Q: The target is chorismate mutase from a candidate division KSB1 bacterium, with this sequence: MNLSEYRQKIDAIDDQLLELLNKRAMIALKIAREKFDNRIRVLASTREQEIFNRLNKINRGPLREQHIHEIYSAIISASKNLQHLYQSFEDV

The starting minibinder has this sequence: SRRRKALFRRMLEKLLRMATSGESIAILEDIRARLEKVADDDSGEDELESLEDEILIEMVKILTQ

Computed backbone of the complex, before any changes:
């Protein structure tokens, strides 16, 4: 397999990753709506640690704990931004 | 349900006041028209969930333009 073929395989995987990330983002927005309706404050630190603990437990590599932390810190940060956008929308 | 329809109607009215592009306005008006056709009973819940997703996508687009 040449370099171009490996890049095509990565592109196909990235398509699947983006689809799953958007599904995850949609759920995050619905969570923000539920919290607004019920006046629930975000418990981000507890839930974030639960996410990392679960992923590290099922991880089979080649990613290591530090790579999972780096990736999921970015994913969680984007989700918090979307939830903040929802809160800003409700304030208008 | 009727409460969810009322919530989504209110969200769409806010988004229509914020929208600046003809494309966004057309999408929101289509969603609003489809929302008003949804049954008020349990048979309309699947369509309400689909419309919610479309509303949230448009909300993010408008807030990030």
């Amino acid at each position: 397999m040449n370099l171009s073929e490996y890049r095509q395989k990565i592109d196909a995987i990235d398509d699947q990753l983006l689809e799953l990330l958007n599904k995850r983002a949609m759920i995050a927005l619905k969570i923000a709506r539920e919290k607004f309706d019920n006046r629930i404050r975000v418990l981000a630190s507890t839930r974030e640690q639960e996410i990392f603990n679960r992923l590290n437990k099922i991880n089979r590599g080649p990613l290591r704990e530090q790579h999972i932390h780096e990736i999921y810190s970015a994913i969680i940060s984007a989700s918090k931004n979307l939830q903040h956008l929802y809160q800003s929308f409700e304030d208008v | 349900s009727r409460r969810r329809k009322a919530l989504f109607r209110r969200m769409l009215e806010k988004l229509l006041r914020m929208a600046t592009s003809g494309e966004s306005i057309a999408i929101l008006e289509d969603i609003r028209a489809r929302l008003e056709k949804v049954a008020d009973d349990d048979s309309g819940e699947d369509e309400l969930e689909s419309l919610e997703d479309e509303i949230l996508i448009e909300m993010v687009k408008i807030l990030t333009q």

A: All the structures and outcomes here are computed predictions, untested by experiment.

Q: The binder's K14, on helix 1, hydrogen-bonds to the backbone of target F89, E90 and V92 and rests against F89 and V92. Would a K14D variant be preferred over the starting design?

A: No, the starting design is predicted to bind better and remains the working design. Aspartate keeps only the F89 contact. It is short and cannot donate hydrogen bonds to backbone carbonyls as lysine can, which probably explains the loss.

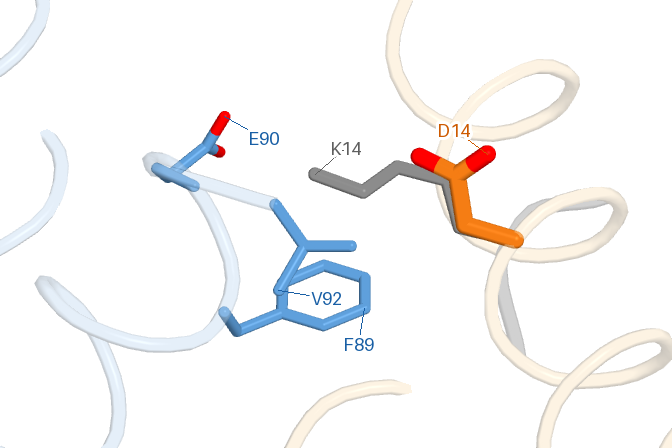
K14D beside target F89, E90 and V92, with the old side chain gray, the new one orange and target residues blue. These views use one predicted model apiece and draw its polar contacts as dashes; only those that persist from model to model count as bonds in the text.

Q: On binder helix 3, V60 sits against target L29 and L82. What is the net effect of V60Q on binding?

A: A predicted net loss. Glutamine leaves both leucines and touches target L85 instead. A longer, polar side chain seems a poor match for this hydrophobic patch.

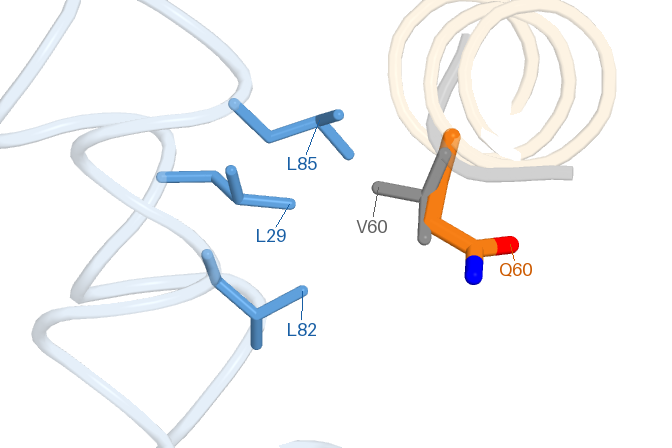
V60Q with target L29, L82 and L85.

Q: Binder L15 touches target F89, while binder D53 touches target M26 and forms a salt bridge with K30. Is L15Y+D53E expected to increase affinity?

A: No, a large decrease is expected. Y15 still meets F89 and hydrogen-bonds to target E90, and E53 keeps its partners while adding packing against K30. Elsewhere, however, binder M11 loses F89 and binder V60 loses target L29. The bulky tyrosine may disturb the fit, but this variant cannot separate the two changes.

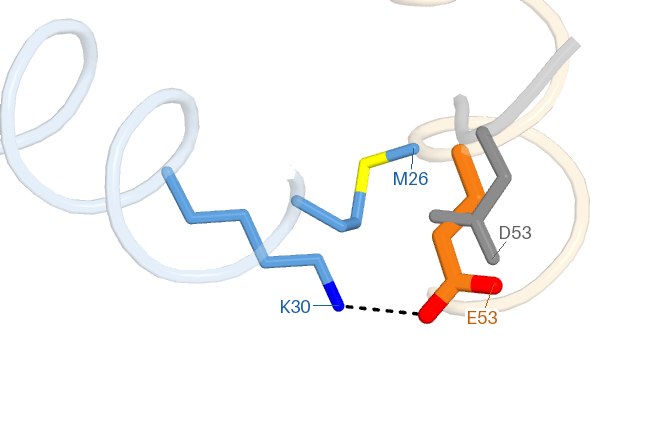
D53E with target M26 and K30.

Q: E36, on binder helix 2, has no lasting contact with the target. Is the E36A variant a poorer binder than the working design?

A: No, it is predicted to be equivalent, and the change is not kept. Alanine makes no lasting contact either, so the position appears to lie outside the interface.

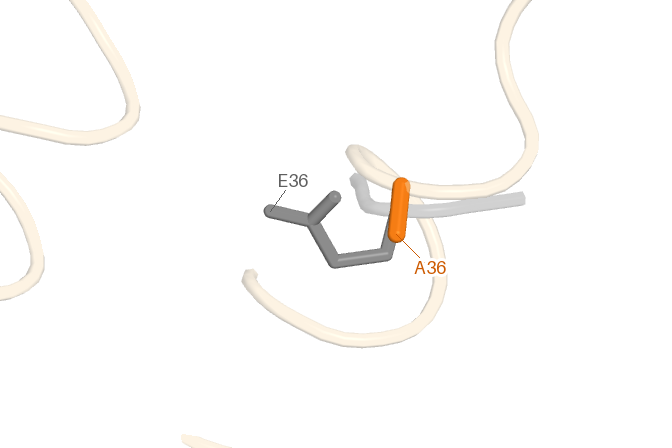
E36A, with no target residue near enough to draw.

Q: Binder E52 lies against target K30 and forms a salt bridge with R33, and binder M59 touches target Y86 and F89. Which way does affinity move with E52Q+M59F?

A: Downward, in the prediction. Q52 stays against K30 but loses the salt bridge. F59 adds target L85 to its contacts, while binder L56 loses Y86. The missing charge, crowding by the rigid ring, or both could be responsible.

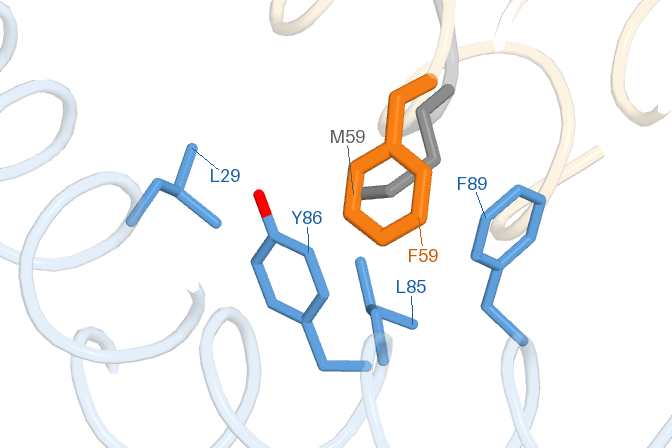
M59F among target L29, L85, Y86 and F89.

Q: Binder D53 touches target M26 and pairs with the charge of K30. Would D53E alone be preferred over the working design?

A: Yes, it is predicted to bind better and becomes the working design. Glutamate keeps both interactions and also lies along K30, probably thanks to its extra methylene. This points to L15Y as the harmful change in the earlier pair.

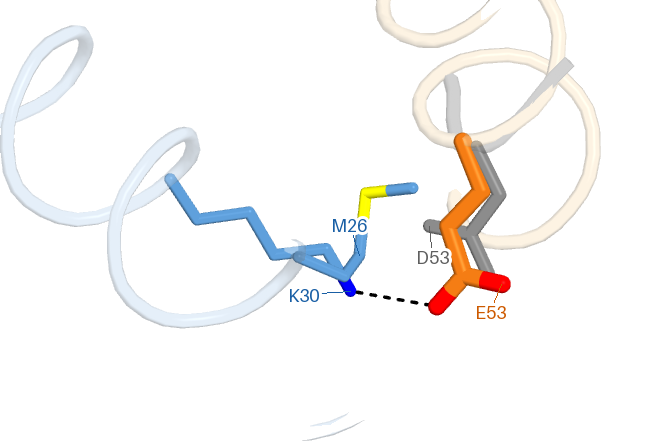
D53E next to target M26 and K30.

Q: Binder E58 is on helix 3 but makes no consistent target contact. What is the net effect of E58Q?

A: No net effect is predicted, so E58 stays for this step. Glutamine does not engage the target either, suggesting that this charge matters little to the interface.

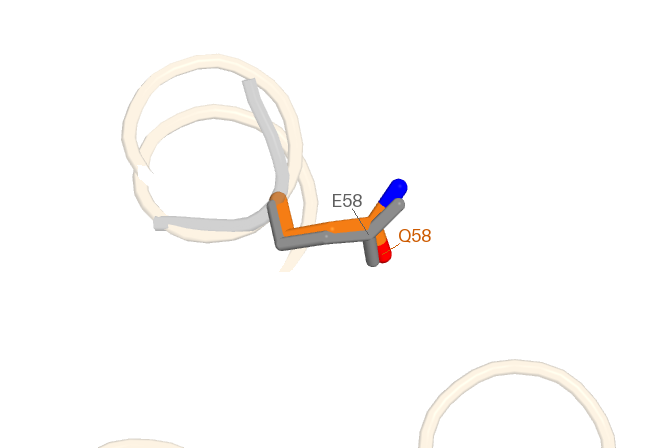
E58Q, with no target residue within drawing range.

Q: L15, on binder helix 1, leans on target F89. Is L15R expected to increase affinity?

A: No, a large decrease is expected. Arginine still touches F89, and binder L7 picks up target D37, but binder M11 loses F89, as it does in the variant containing L15Y. A larger, more polar residue here probably upsets the hydrophobic cluster around that ring.

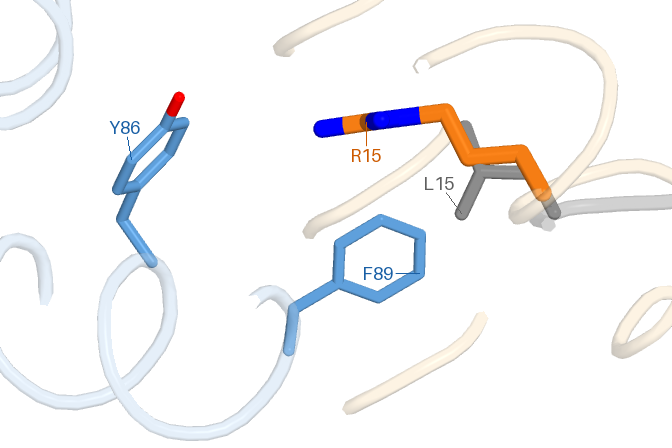
L15R with target Y86 and F89.

Q: On binder helix 1, R2 has no regular target partner and L7 rests against target R33. Is the R2K+L7Q variant a poorer binder than the working design?

A: No, it is modelled as equivalent, and neither change is kept. K2 also lacks a partner, Q7 exchanges the R33 contact for a hydrogen bond to target D37, and binder K14 gains contact with target V92. The gains and losses may simply cancel.

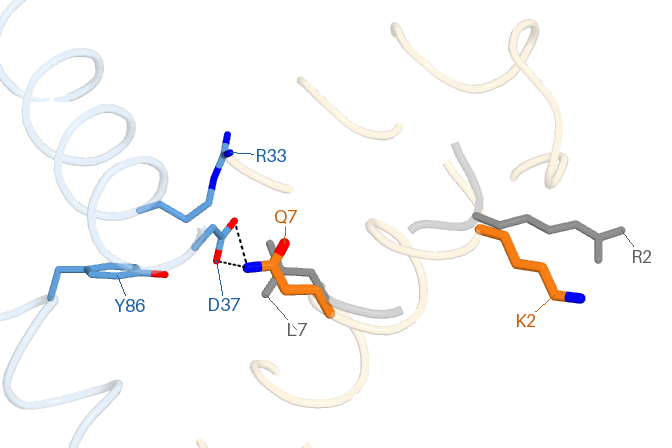
R2K+L7Q with target R33, D37 and Y86.

Q: In the working design, K14 hydrogen-bonds to the backbone of target F89, E90 and V92, touches F89 and forms a salt bridge with E90. Which way does affinity move with K14E?

A: The predicted affinity moves downward. Only the F89 contact survives. Glutamate is longer than aspartate yet loses the same hydrogen bonds, which suggests that this site favors a positively charged donor.

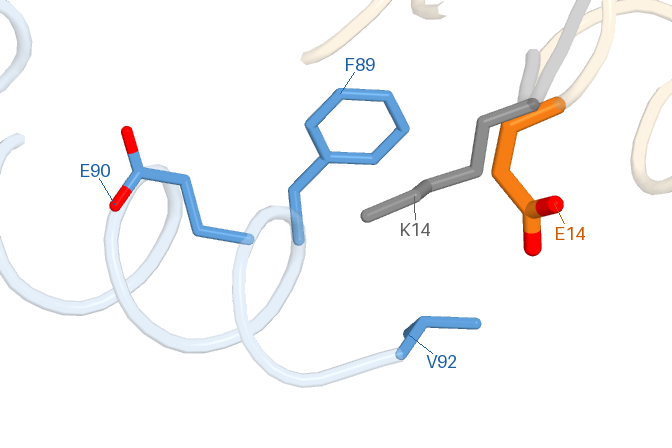
K14E with target F89, E90 and V92.

Q: Binder L15 touches target F89, and binder L56 nestles among target M26, L29 and Y86. Would L15Y+L56D be preferred over the working design?

A: No, the working design is predicted to bind far better. The variant cannot be placed reliably on the target, so its contacts are unknown. Burying aspartate among hydrophobic residues is likely costly, but L15Y is already suspect and may share the blame.

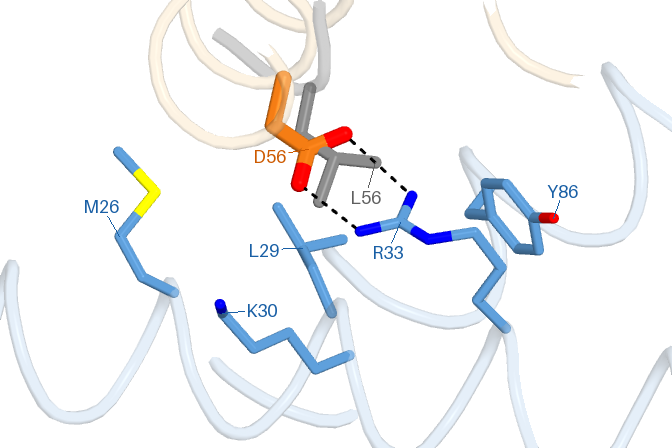
L56D with target M26, L29, K30, R33 and Y86.

Q: Binder E53 lies against target M26 and K30 and forms a salt bridge with the latter. What is the net effect of E53Q?

A: A net loss in predicted binding. Glutamine retains M26 but loses K30 altogether. Since the two side chains are nearly the same size, the negative charge is probably what holds that lysine.

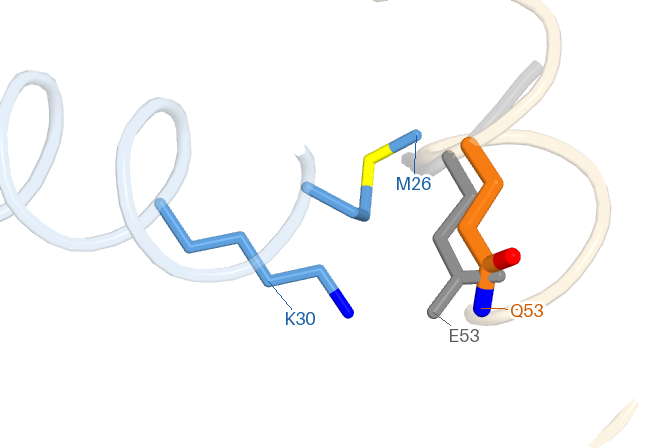
E53Q with target M26 and K30.

Q: Binder L12, on helix 1, has no lasting target contact, while L63, near the end of helix 3, touches target L85 and F89. Is L12A+L63M expected to increase affinity?

A: Yes, an increase is expected, and both changes join the working design. A12 has no lasting contact either. M63 keeps F89 and trades L85 for target S88, and binder K14 gains contact with target V92. Flexible methionine may fit this surface better, though an indirect contribution from L12A cannot be excluded.

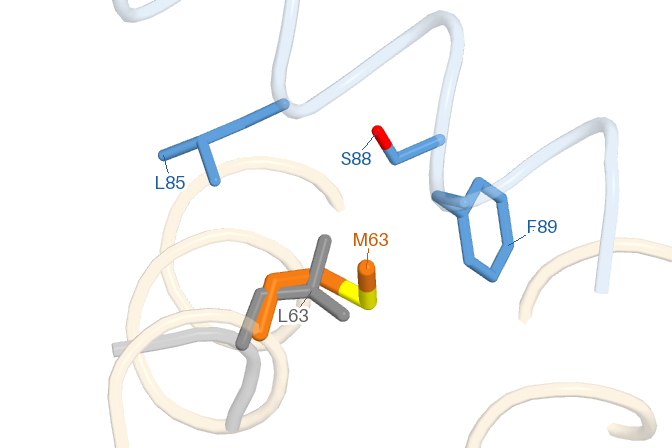
L63M with target L85, S88 and F89.

Q: Binder K14 hydrogen-bonds to the backbone of target F89, E90 and V92, and binder E53 engages target M26 and K30. Is the K14I+E53I variant a poorer binder than the working design?

A: Yes, it is predicted to be far poorer, and no trustworthy arrangement of the complex emerges. An isoleucine side chain can supply neither the hydrogen bonds nor the salt bridge, so two polar anchors are presumably lost at once. Their separate costs are unknown.

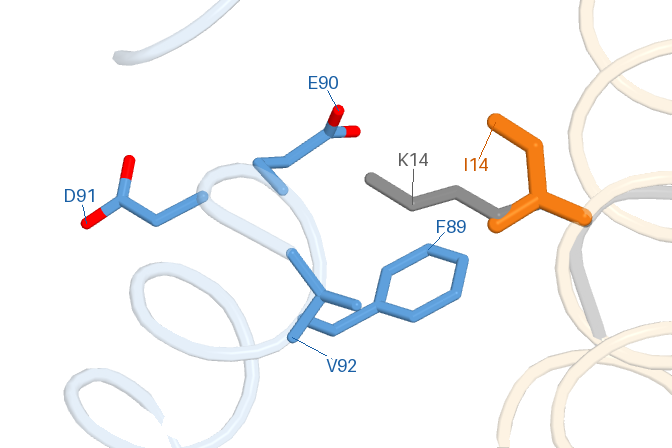
K14I, laid onto the working design's pose, with target F89, E90, D91 and V92.

Q: I57, on binder helix 3, touches target M26. Which way does affinity move with I57T?

A: Nowhere; the predicted affinity stays about the same, and I57 is retained. Threonine only grazes M26, so this contact seems dispensable, perhaps because binder E53 and L56 also cover that methionine.

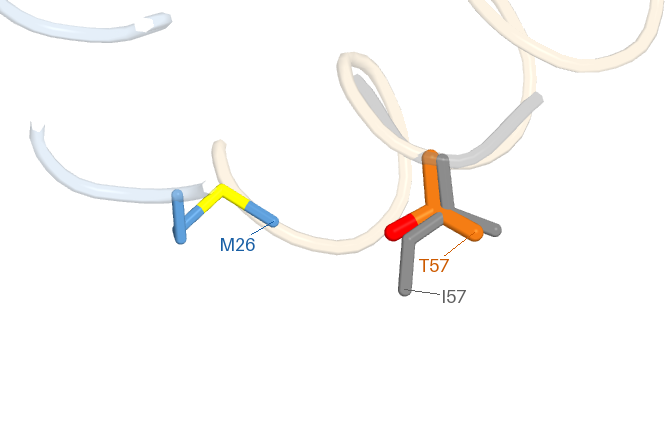
I57T beside target M26.

Q: Binder R4 sits near the like charge of target R33, and binder M59 lies against target Y86 and F89. Would R4Q+M59A be preferred over the working design?

A: No, the working design is predicted to bind far better. Q4 has no consistent target contact, and A59 keeps F89 but loses Y86. Removing a repulsion should do little harm, so the lost methionine packing is the likelier cause, although neither change is isolated here.

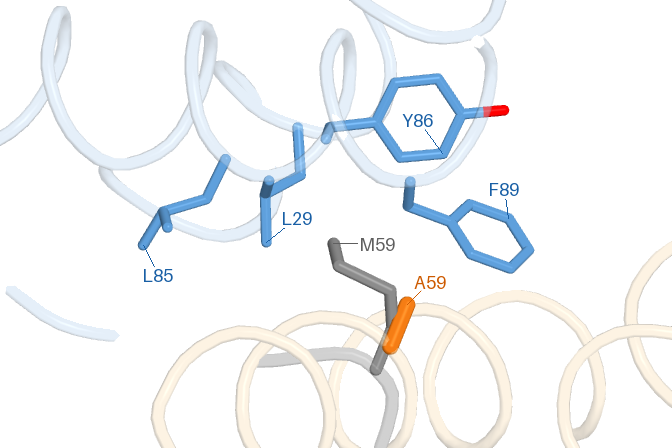
M59A among target L29, L85, Y86 and F89.

Q: Binder M59 meets target Y86 and F89, and its neighbor V60 meets target L29 and L82. What is the net effect of M59I+V60P?

A: A net loss is predicted. I59 keeps both aromatic partners, but P60 holds only L82, and binder E52 comes away from target K30. Proline lacks the backbone hydrogen that a helix uses and may distort helix 3. The branched isoleucine could also contribute.

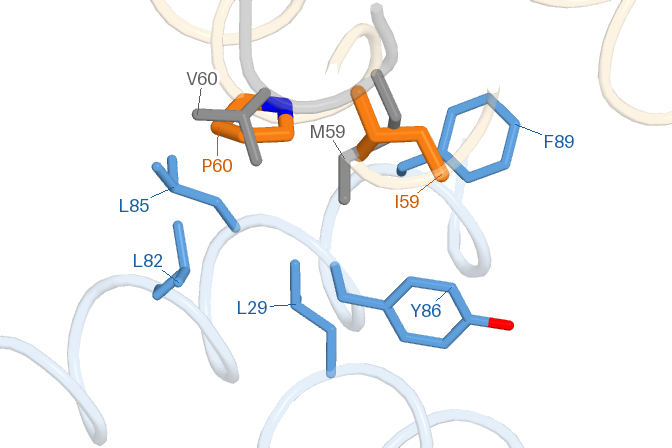
M59I+V60P with target L29, L82, L85, Y86 and F89.

Q: In the working design, L7 only brushes target R33 and D37, and binder E58 has no regular target partner. Is L7K+E58Q expected to increase affinity?

A: Yes, an increase is expected, and both changes are kept. K7 lies against R33 and D37 and forms salt bridges with target D37 and E90, while Q58 remains without a partner. E58Q alone makes no predicted difference in an earlier design, so the gain probably comes from lysine reaching both acidic residues.

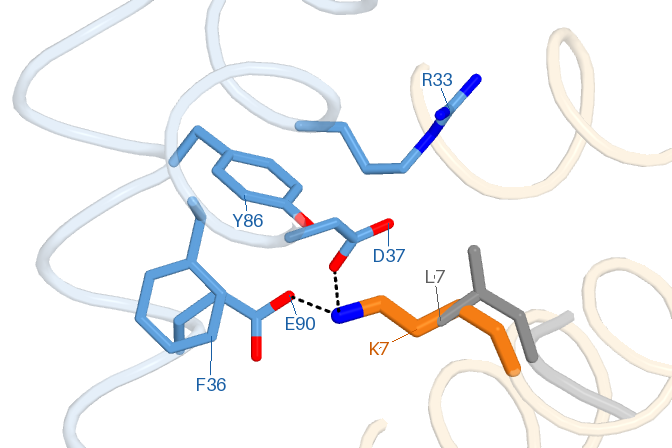
L7K with target R33, F36, D37, Y86 and E90.

Q: Which design is best overall?

A: The one carrying L7K+L12A+D53E+E58Q+L63M, which has a confidently modelled interface and is predicted to bind far better than the start. Its sequence is: SRRRKAKFRRMAEKLLRMATSGESIAILEDIRARLEKVADDDSGEDELESLEEEILIQMVKIMTQ

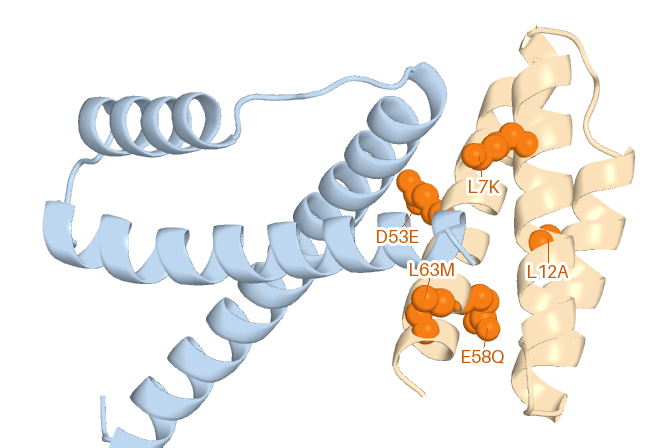
The whole final complex, with the target pale blue, the binder pale orange and side chains that differ from the start as orange spheres.

Q: What does this target want from a binder?

A: The predictions favor a hydrophobic center built from binder helices 1 and 3. Binder M11, L15, M18, M59 and M63 gather around target F89, while binder L56 and V60 cover target M26, L29, L82, L85 and Y86.

Around that center, they favor long side chains of complementary charge. On the binder, that means lysine at 7 for target D37 and E90, lysine at 14 for the backbone of target F89, E90 and V92, and glutamate at 53 for target K30. Binder E49 and E52 add salt bridges to target K30 and R33 respectively, though their individual worth is untested. Binder positions 36, 57 and 58 tolerate the changes tried.

The predictions argue against acidic residues at binder position 14, large polar residues at 15, loss of the charge at 53 and glutamine at 60. Less certainly, because the evidence comes from paired changes, they also disfavor aspartate at 56, alanine at 59 and proline at 60.